A glutamate set in a strand among leucines and isoleucines is the most distinctive residue of this site, a charge in otherwise greasy company. It belongs to the target, a bacterial DUF2283 domain-containing protein, and the binder is a nanobody. Every structure here is computed, and every verdict on binding comes from a predicted interface score, not a measurement.

Target sequence: MMKVRYNREADIATLELNSKKIDHAQEAQNIIIHFSKDDEPVLLEILNASEFLTGITKATIRSTKEKAVKL

Starting nanobody: QVQLVETGGGLVQAGGSLRLSCAASGNISSIKIMGWFRQAPGKQRELVAAILSGGRTAYADSVKGRFTISRDNTKGSVYLQMNSLKPEDTAVYYCAAGKRGNFSGPWDYWGRGTQVTVSS

In silico complex, binder last:
Amino acid sequence: MMKVRYNREADIATLELNSKKIDHAQEAQNIIIHFSKDDEPVLLEILNASEFLTGITKATIRSTKEKAVKL
Amino acid sequence: QVQLVETGGGLVQAGGSLRLSCAASGNISSIKIMGWFRQAPGKQRELVAAILSGGRTAYADSVKGRFTISRDNTKGSVYLQMNSLKPEDTAVYYCAAGKRGNFSGPWDYWGRGTQVTVSS
């Protein structure tokens, strides 16, 4: 079962996808994906989460056509 | 088993600087993340700054731009440079380390803490 947590002081959102052991991580800007040894995603951490999620929310409510929103 | 020892705490005037150090000993190869937490009287312990073994850092919003975490991988040491200190930074600062390697924890090892007091 997927679990979601938010640390308000550090503005980090965490999505725990499963309970497997973390072996390595890959980072893209403010997103960190933690993987098992078999390259299965285990946990997602979103830094500066409030800004990131605000951008996604704006995109979902502002357009009937796909349009990039700058974060 | 890992032991963490903090040094560098003390009394400083507002606007001043302090540098905290944390030395890890024992099975330090198992550590994937190190960081600093703080706890003021009557408040919950909160994350201040953390650094992954790969170098990625995270900071509490209240300290961004003022505090810098760094580590010495060869010594198993982590440091917190604290600049532009404010009275609200007054707390016991704890070094912590985790085996899982994510900011959210769990954090498996904790130091005894060092007092930082910032006078107005």

Numbering runs sequentially along each chain, not by an antibody scheme. That glutamate is target E45, and at the start it hydrogen-bonds to the backbone of F103 and S104 in the binder's CDR3. Binder R100 forms a salt bridge with target E16, and binder R56, in CDR2, forms another with target E27. Each candidate makes its swaps on the current lead and is compared with it.

What happens when CDR3 takes the swap N102->V?

Result: The candidate ranks higher and becomes the current lead. Asparagine rested against target L43 alone, whereas valine also meets H34 and E45. A compact, branched, nonpolar side chain seems to fit this patch more fully.

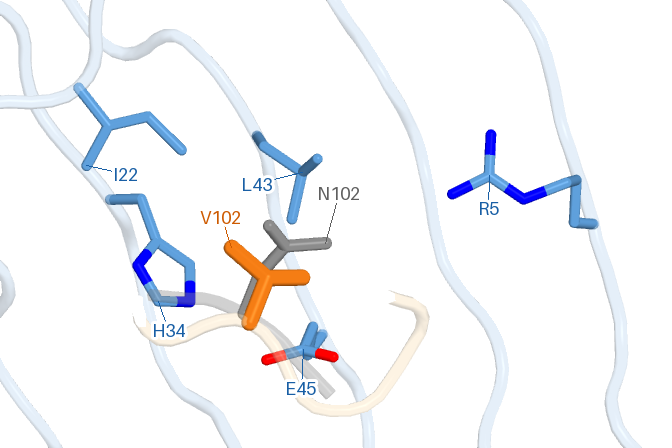
N102->V beside target R5, I22, H34, L43 and E45, with the old side chain gray, the new one orange and target residues blue. Here and below, any dashes link polar atoms that lie close in one sampled model; the text follows the consensus of the predictions, so the two can differ.

How does G101->T, one position earlier in the loop, compare?

Result: It is predicted to bind far worse, so glycine stays. G101 only grazed target H34, and with threonine the nanobody has no reliable placement. The loop may need glycine's small size or its freedom to adopt unusual backbone angles.

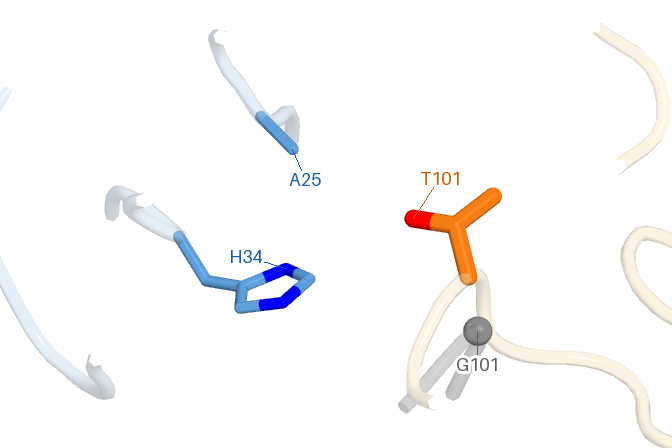
G101->T with target A25 and H34.

What does an extra carbon do in V102->I?

Result: The modelled interaction gets weaker, and valine is kept. Isoleucine holds on to target H34 and E45 but lets go of L43. Binder S104 gains a hydrogen bond to E45, while binder R100 loses both its salt bridge with target E16 and its contact with I22. The added bulk may nudge the loop out of position.

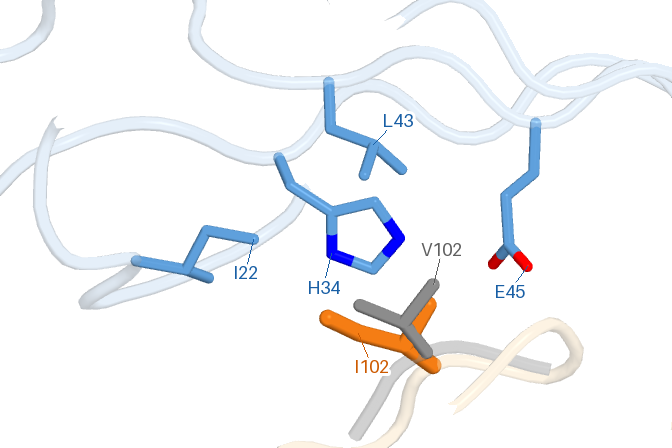
V102->I among target I22, H34, L43 and E45.

What comes of combining L52->V and T57->L in CDR2 with R100->K in CDR3?

Result: This candidate ranks far lower and is dropped. In the current lead, L52 lightly brushes target E27 and I32, T57 brushes target L47, and R100 pairs with E16 while lying against I22. The variant cannot be placed with confidence, so there are no new contacts to show which swap is responsible.

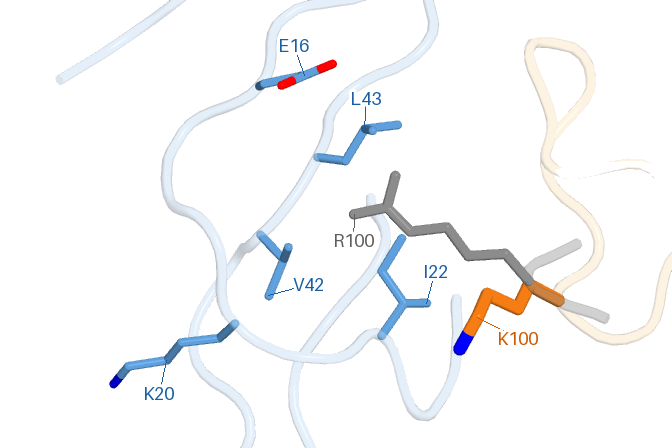
R100->K near target E16, K20, I22, V42 and L43.

How does CDR3 fare with R100->L, F103->Y and S104->G together?

Result: The trio is inferior by the score, and the current lead stands. Leucine cannot make the salt bridge to target E16 and only skims I22 and H34. Tyrosine preserves phenylalanine's contacts with target I12, I32, E45 and L47. Glycine keeps the backbone bond to E45 but gives up packing against T14. The losses at 100 and 104 are plausible causes, though neither is isolated.

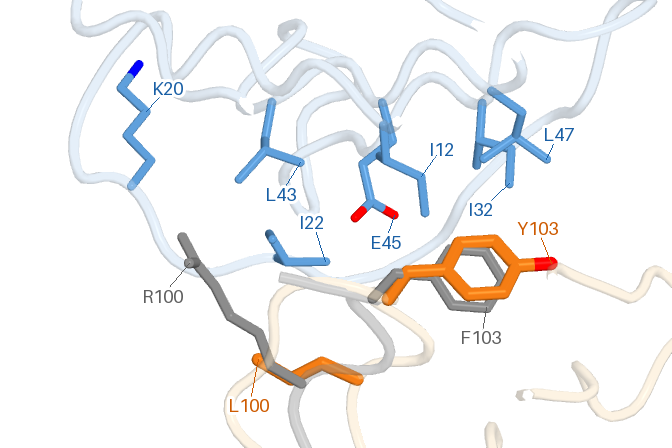
F103->Y and R100->L with target I12, K20, I22, I32, L43, E45 and L47.

What if S104->D puts a negative charge into CDR3?

Result: The swap is predicted to stabilize the complex and is carried forward alongside V102. Like serine, aspartate sits against target T14 and bonds to E45 through its backbone. It also forms a salt bridge with target R5, and this added charge pair is the likely source of the gain.

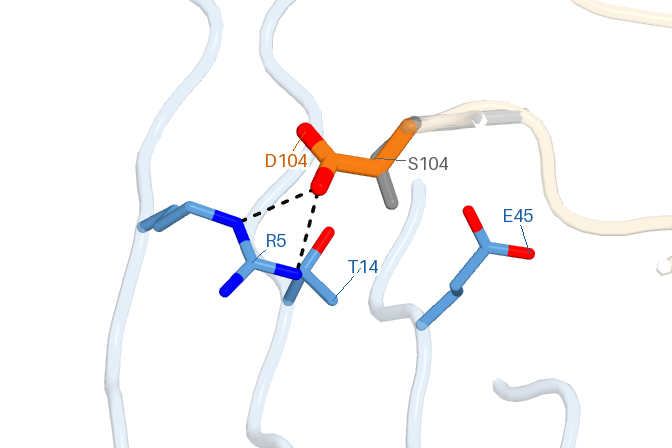
S104->D with target R5, T14 and E45.

Where do L52->I, R56->L and T57->I, all in CDR2, leave the design?

Result: The modelled interaction gets much weaker, and none of them is kept. Arginine had a salt bridge with target E27, a hydrogen bond to the Q29 backbone and packing against E27 and L47. Leucine offers only packing, against E27 and I32. Binder I52 has no lasting contact, and I57 still just grazes target L47. Losing arginine's polar bonds probably matters, but the swaps are not tested separately.

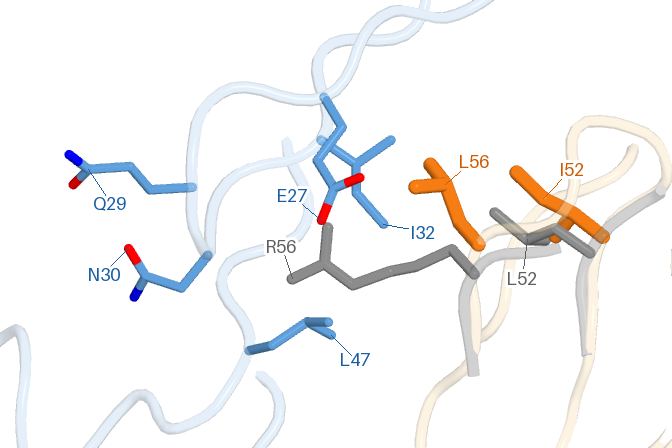
R56->L and L52->I near target E27, Q29, N30, I32 and L47.

How does a flexible polar side chain do in CDR3, with G101->Q?

Result: It ranks far lower, and glycine remains. The faint contact with target H34 gives way to a model with no dependable binding pose. Since branched threonine and unbranched glutamine fare alike, the loop may have trouble with any side chain here.

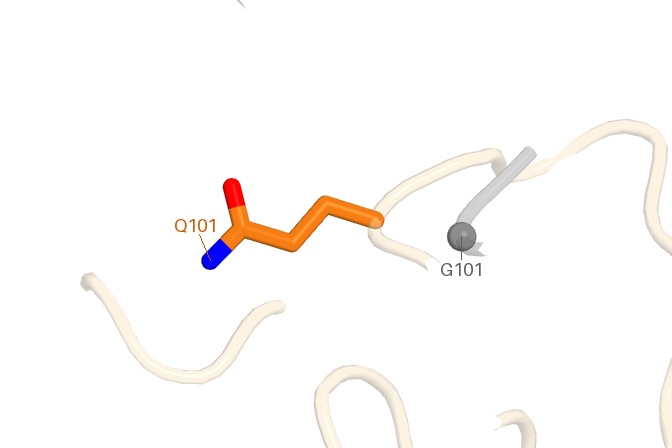
G101->Q, with no target residue close enough to be drawn.

What follows when D104->Y brings an aromatic ring into CDR3?

Result: The candidate is predicted to bind far worse and is set aside. Aspartate paired with target R5 and lay against T14, while the tyrosine variant finds no convincing position on the target. The charge is gone, and the rigid ring may also be too large for the space.

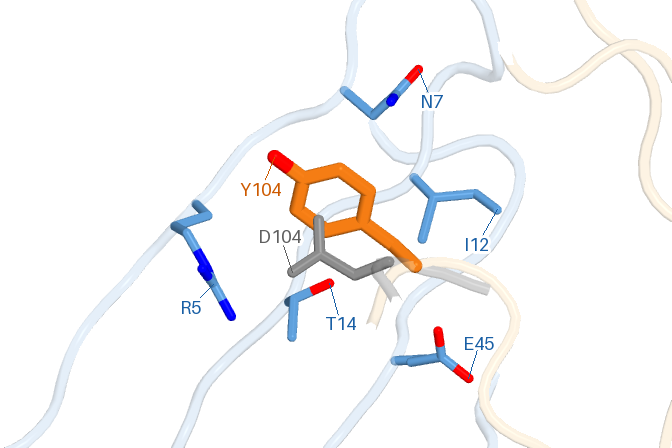
D104->Y with target R5, N7, I12, T14 and E45.

And if F103->L takes the ring away from the neighbouring position?

Result: The ranking is about the same, and the current lead keeps phenylalanine. Leucine retains target I32 and E45, including the backbone bond, but loses I12 and L47. The nanobody also shifts. Its framework residues E46 and D61 leave target E9, removing a like-charge pairing, while binder R45 forms a salt bridge with E9 and binder L47 bonds to it backbone to backbone. These changes may offset the lost packing.

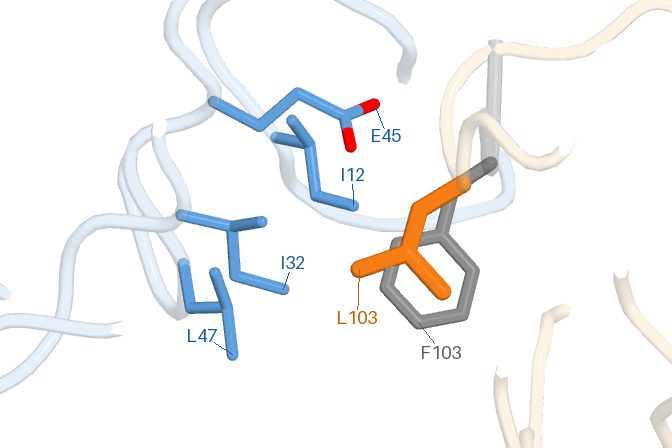
F103->L among target I12, I32, E45 and L47.

What does V102->L do, with its branch one carbon farther from the backbone?

Result: It is far inferior by the score, so valine stays. Leucine keeps target H34, L43 and E45 and reaches I22 as well, but binder R100 loses its hold on both I22 and E16. As with isoleucine, a larger residue appears to displace that arginine, so a contact gained locally can carry a cost nearby.

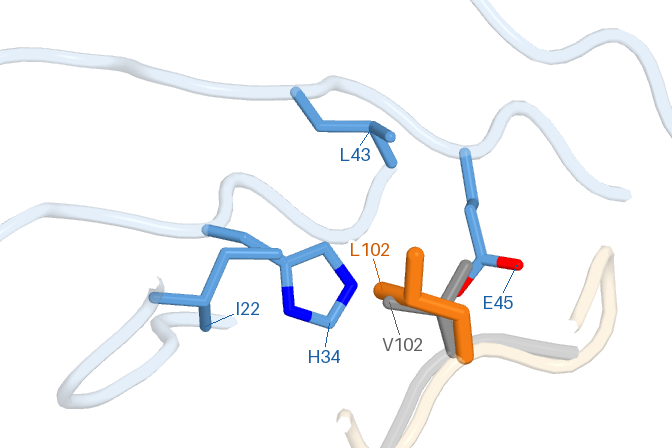
V102->L with target I22, H34, L43 and E45.

How do R100->K, F103->S and D104->S behave as a set in CDR3?

Result: They are predicted to destabilize the complex greatly and are discarded. The original residues supplied salt bridges to target E16 and R5, plus aromatic packing against I12, I32 and L47. No trustworthy pose emerges for the variant. Disturbing so much of the loop at once may be the cause, but the blame cannot be divided.

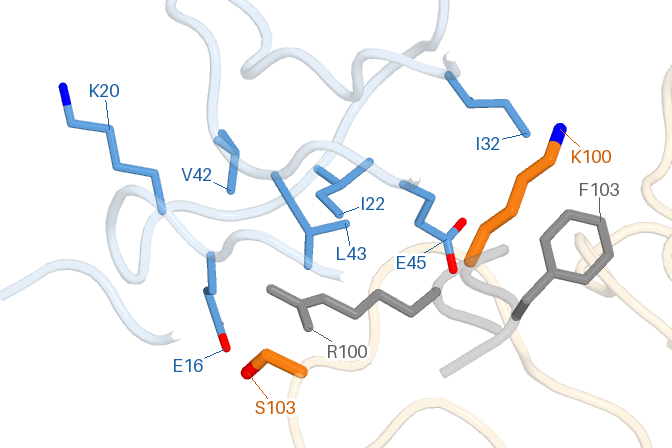
F103->S and R100->K, laid onto the earlier design's pose, with target E16, K20, I22, I32, V42, L43 and E45.

What happens when D104->L trades charge for a nonpolar side chain?

Result: Predicted binding is essentially unchanged, and aspartate is retained. Leucine gives up the salt bridge to target R5, keeps T14 and the backbone bond to E45, and adds packing against N7 and I12. In CDR1, binder K32 gains a hydrogen bond to the backbone of target D23. New contacts can apparently stand in for the charge pair, which suggests that tyrosine's problem was size or shape.

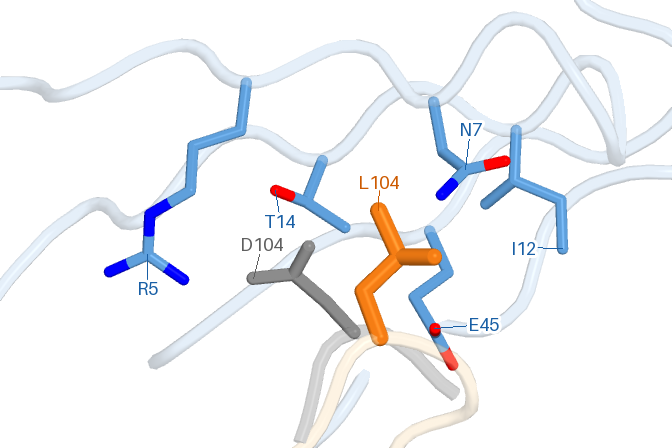
D104->L beside target R5, N7, I12, T14 and E45.

What is the effect of T57->R and Y59->R in CDR2, joined by R100->Y in CDR3?

Result: The candidate ranks about level with the current lead and is not adopted. Both new arginines stay at the fringe, with R57 skimming target L47 and R59 skimming E9 and A10, much like the residues they replace. Tyrosine loses the salt bridge to target E16 but lies against K21 and I22. That bridge therefore seems replaceable, at least in this combination.

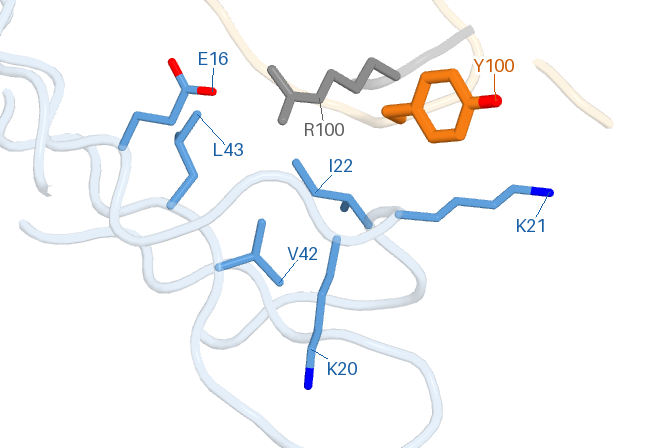
R100->Y near target E16, K20, K21, I22, V42 and L43.

How does a small polar residue compare in CDR3, with V102->S?

Result: The modelled interaction becomes far weaker, and valine holds its place. Serine makes a hydrogen bond to target E45 but loses valine's packing against H34, L43 and E45. The bond seems a poor exchange, perhaps because water can already satisfy both of its partners.

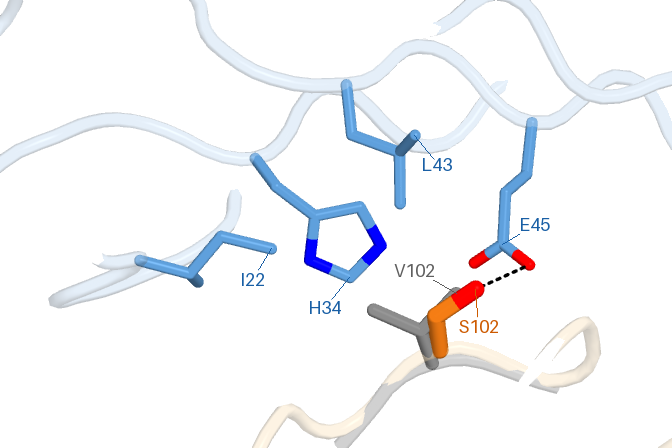
V102->S with target I22, H34, L43 and E45.

What does enlarging a CDR2 side chain through A58->L bring?

Result: The candidate is predicted to bind worse, so alanine stays. Alanine hardly reached target I12, whereas leucine presses against I12 and L47. In the binder's framework, E46 and D61 again leave target E9, R45 forms a salt bridge with it, and L47 bonds to its backbone and touches target A10. These contacts do not readily explain the decline.

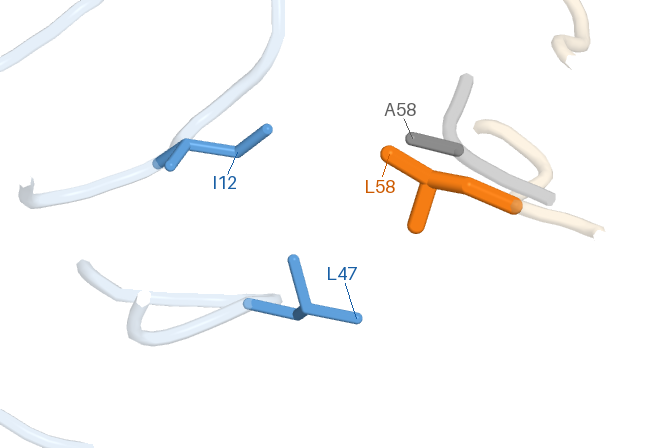
A58->L with target I12 and L47.

What about L52->M and G54->S in CDR2, together with W107->Y in CDR3?

Result: This candidate is superior by the score, and all three swaps enter the current lead. Methionine settles against target I32, which leucine only brushed. Serine hydrogen-bonds to target E27, where glycine had no lasting contact, and binder K32 gains a bond to the backbone of target D23. Neither residue at 107 engages the target steadily. The new contacts could explain the gain, but no single swap can be credited.

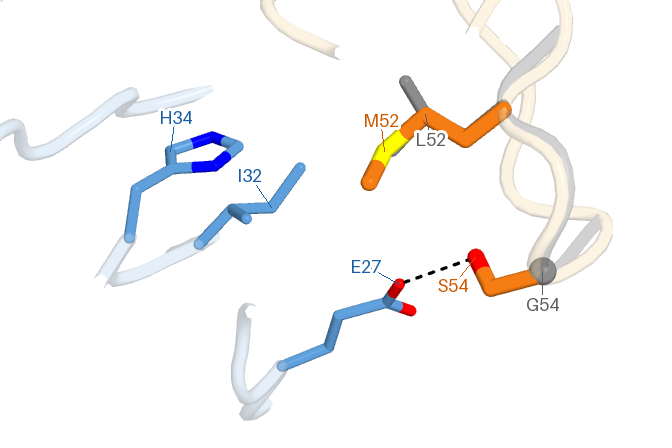
L52->M and G54->S with target E27, I32 and H34.

That candidate is the best overall, carrying L52->M, G54->S, N102->V, S104->D and W107->Y. It ranks far higher than the starting nanobody, and its interface is predicted with moderate confidence.

Final nanobody: QVQLVETGGGLVQAGGSLRLSCAASGNISSIKIMGWFRQAPGKQRELVAAIMSSGRTAYADSVKGRFTISRDNTKGSVYLQMNSLKPEDTAVYYCAAGKRGVFDGPYDYWGRGTQVTVSS

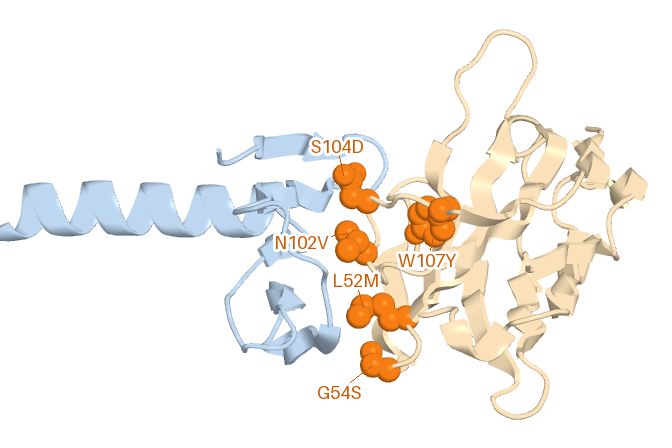
The whole final complex, with the target pale blue, the binder pale orange and side chains that differ from the start as orange spheres.

Against this target, the predictions favor a CDR3 whose backbone bonds to target E45 at positions 103 and 104 while its side chains cover the surrounding surface. They prefer glycine at 101 and valine at 102, against target H34 and L43. Position 103 suits a sizeable hydrophobic residue, either phenylalanine or, with a shifted pose, leucine. At 104, aspartate pairing with target R5 and leucine packing nearby do about equally well. Arginine at 100 links target E16 and I22, although tyrosine is tolerated there in one combination.

In CDR2, the predictions favor keeping R56 on target E27 and Q29, supported by methionine at 52 and serine at 54, though this evidence comes from grouped swaps. They argue against adding a side chain at 101, putting a larger or polar residue at 102, placing a bulky ring at 104, enlarging 58 to leucine, and stripping several salt bridges and packing contacts at once.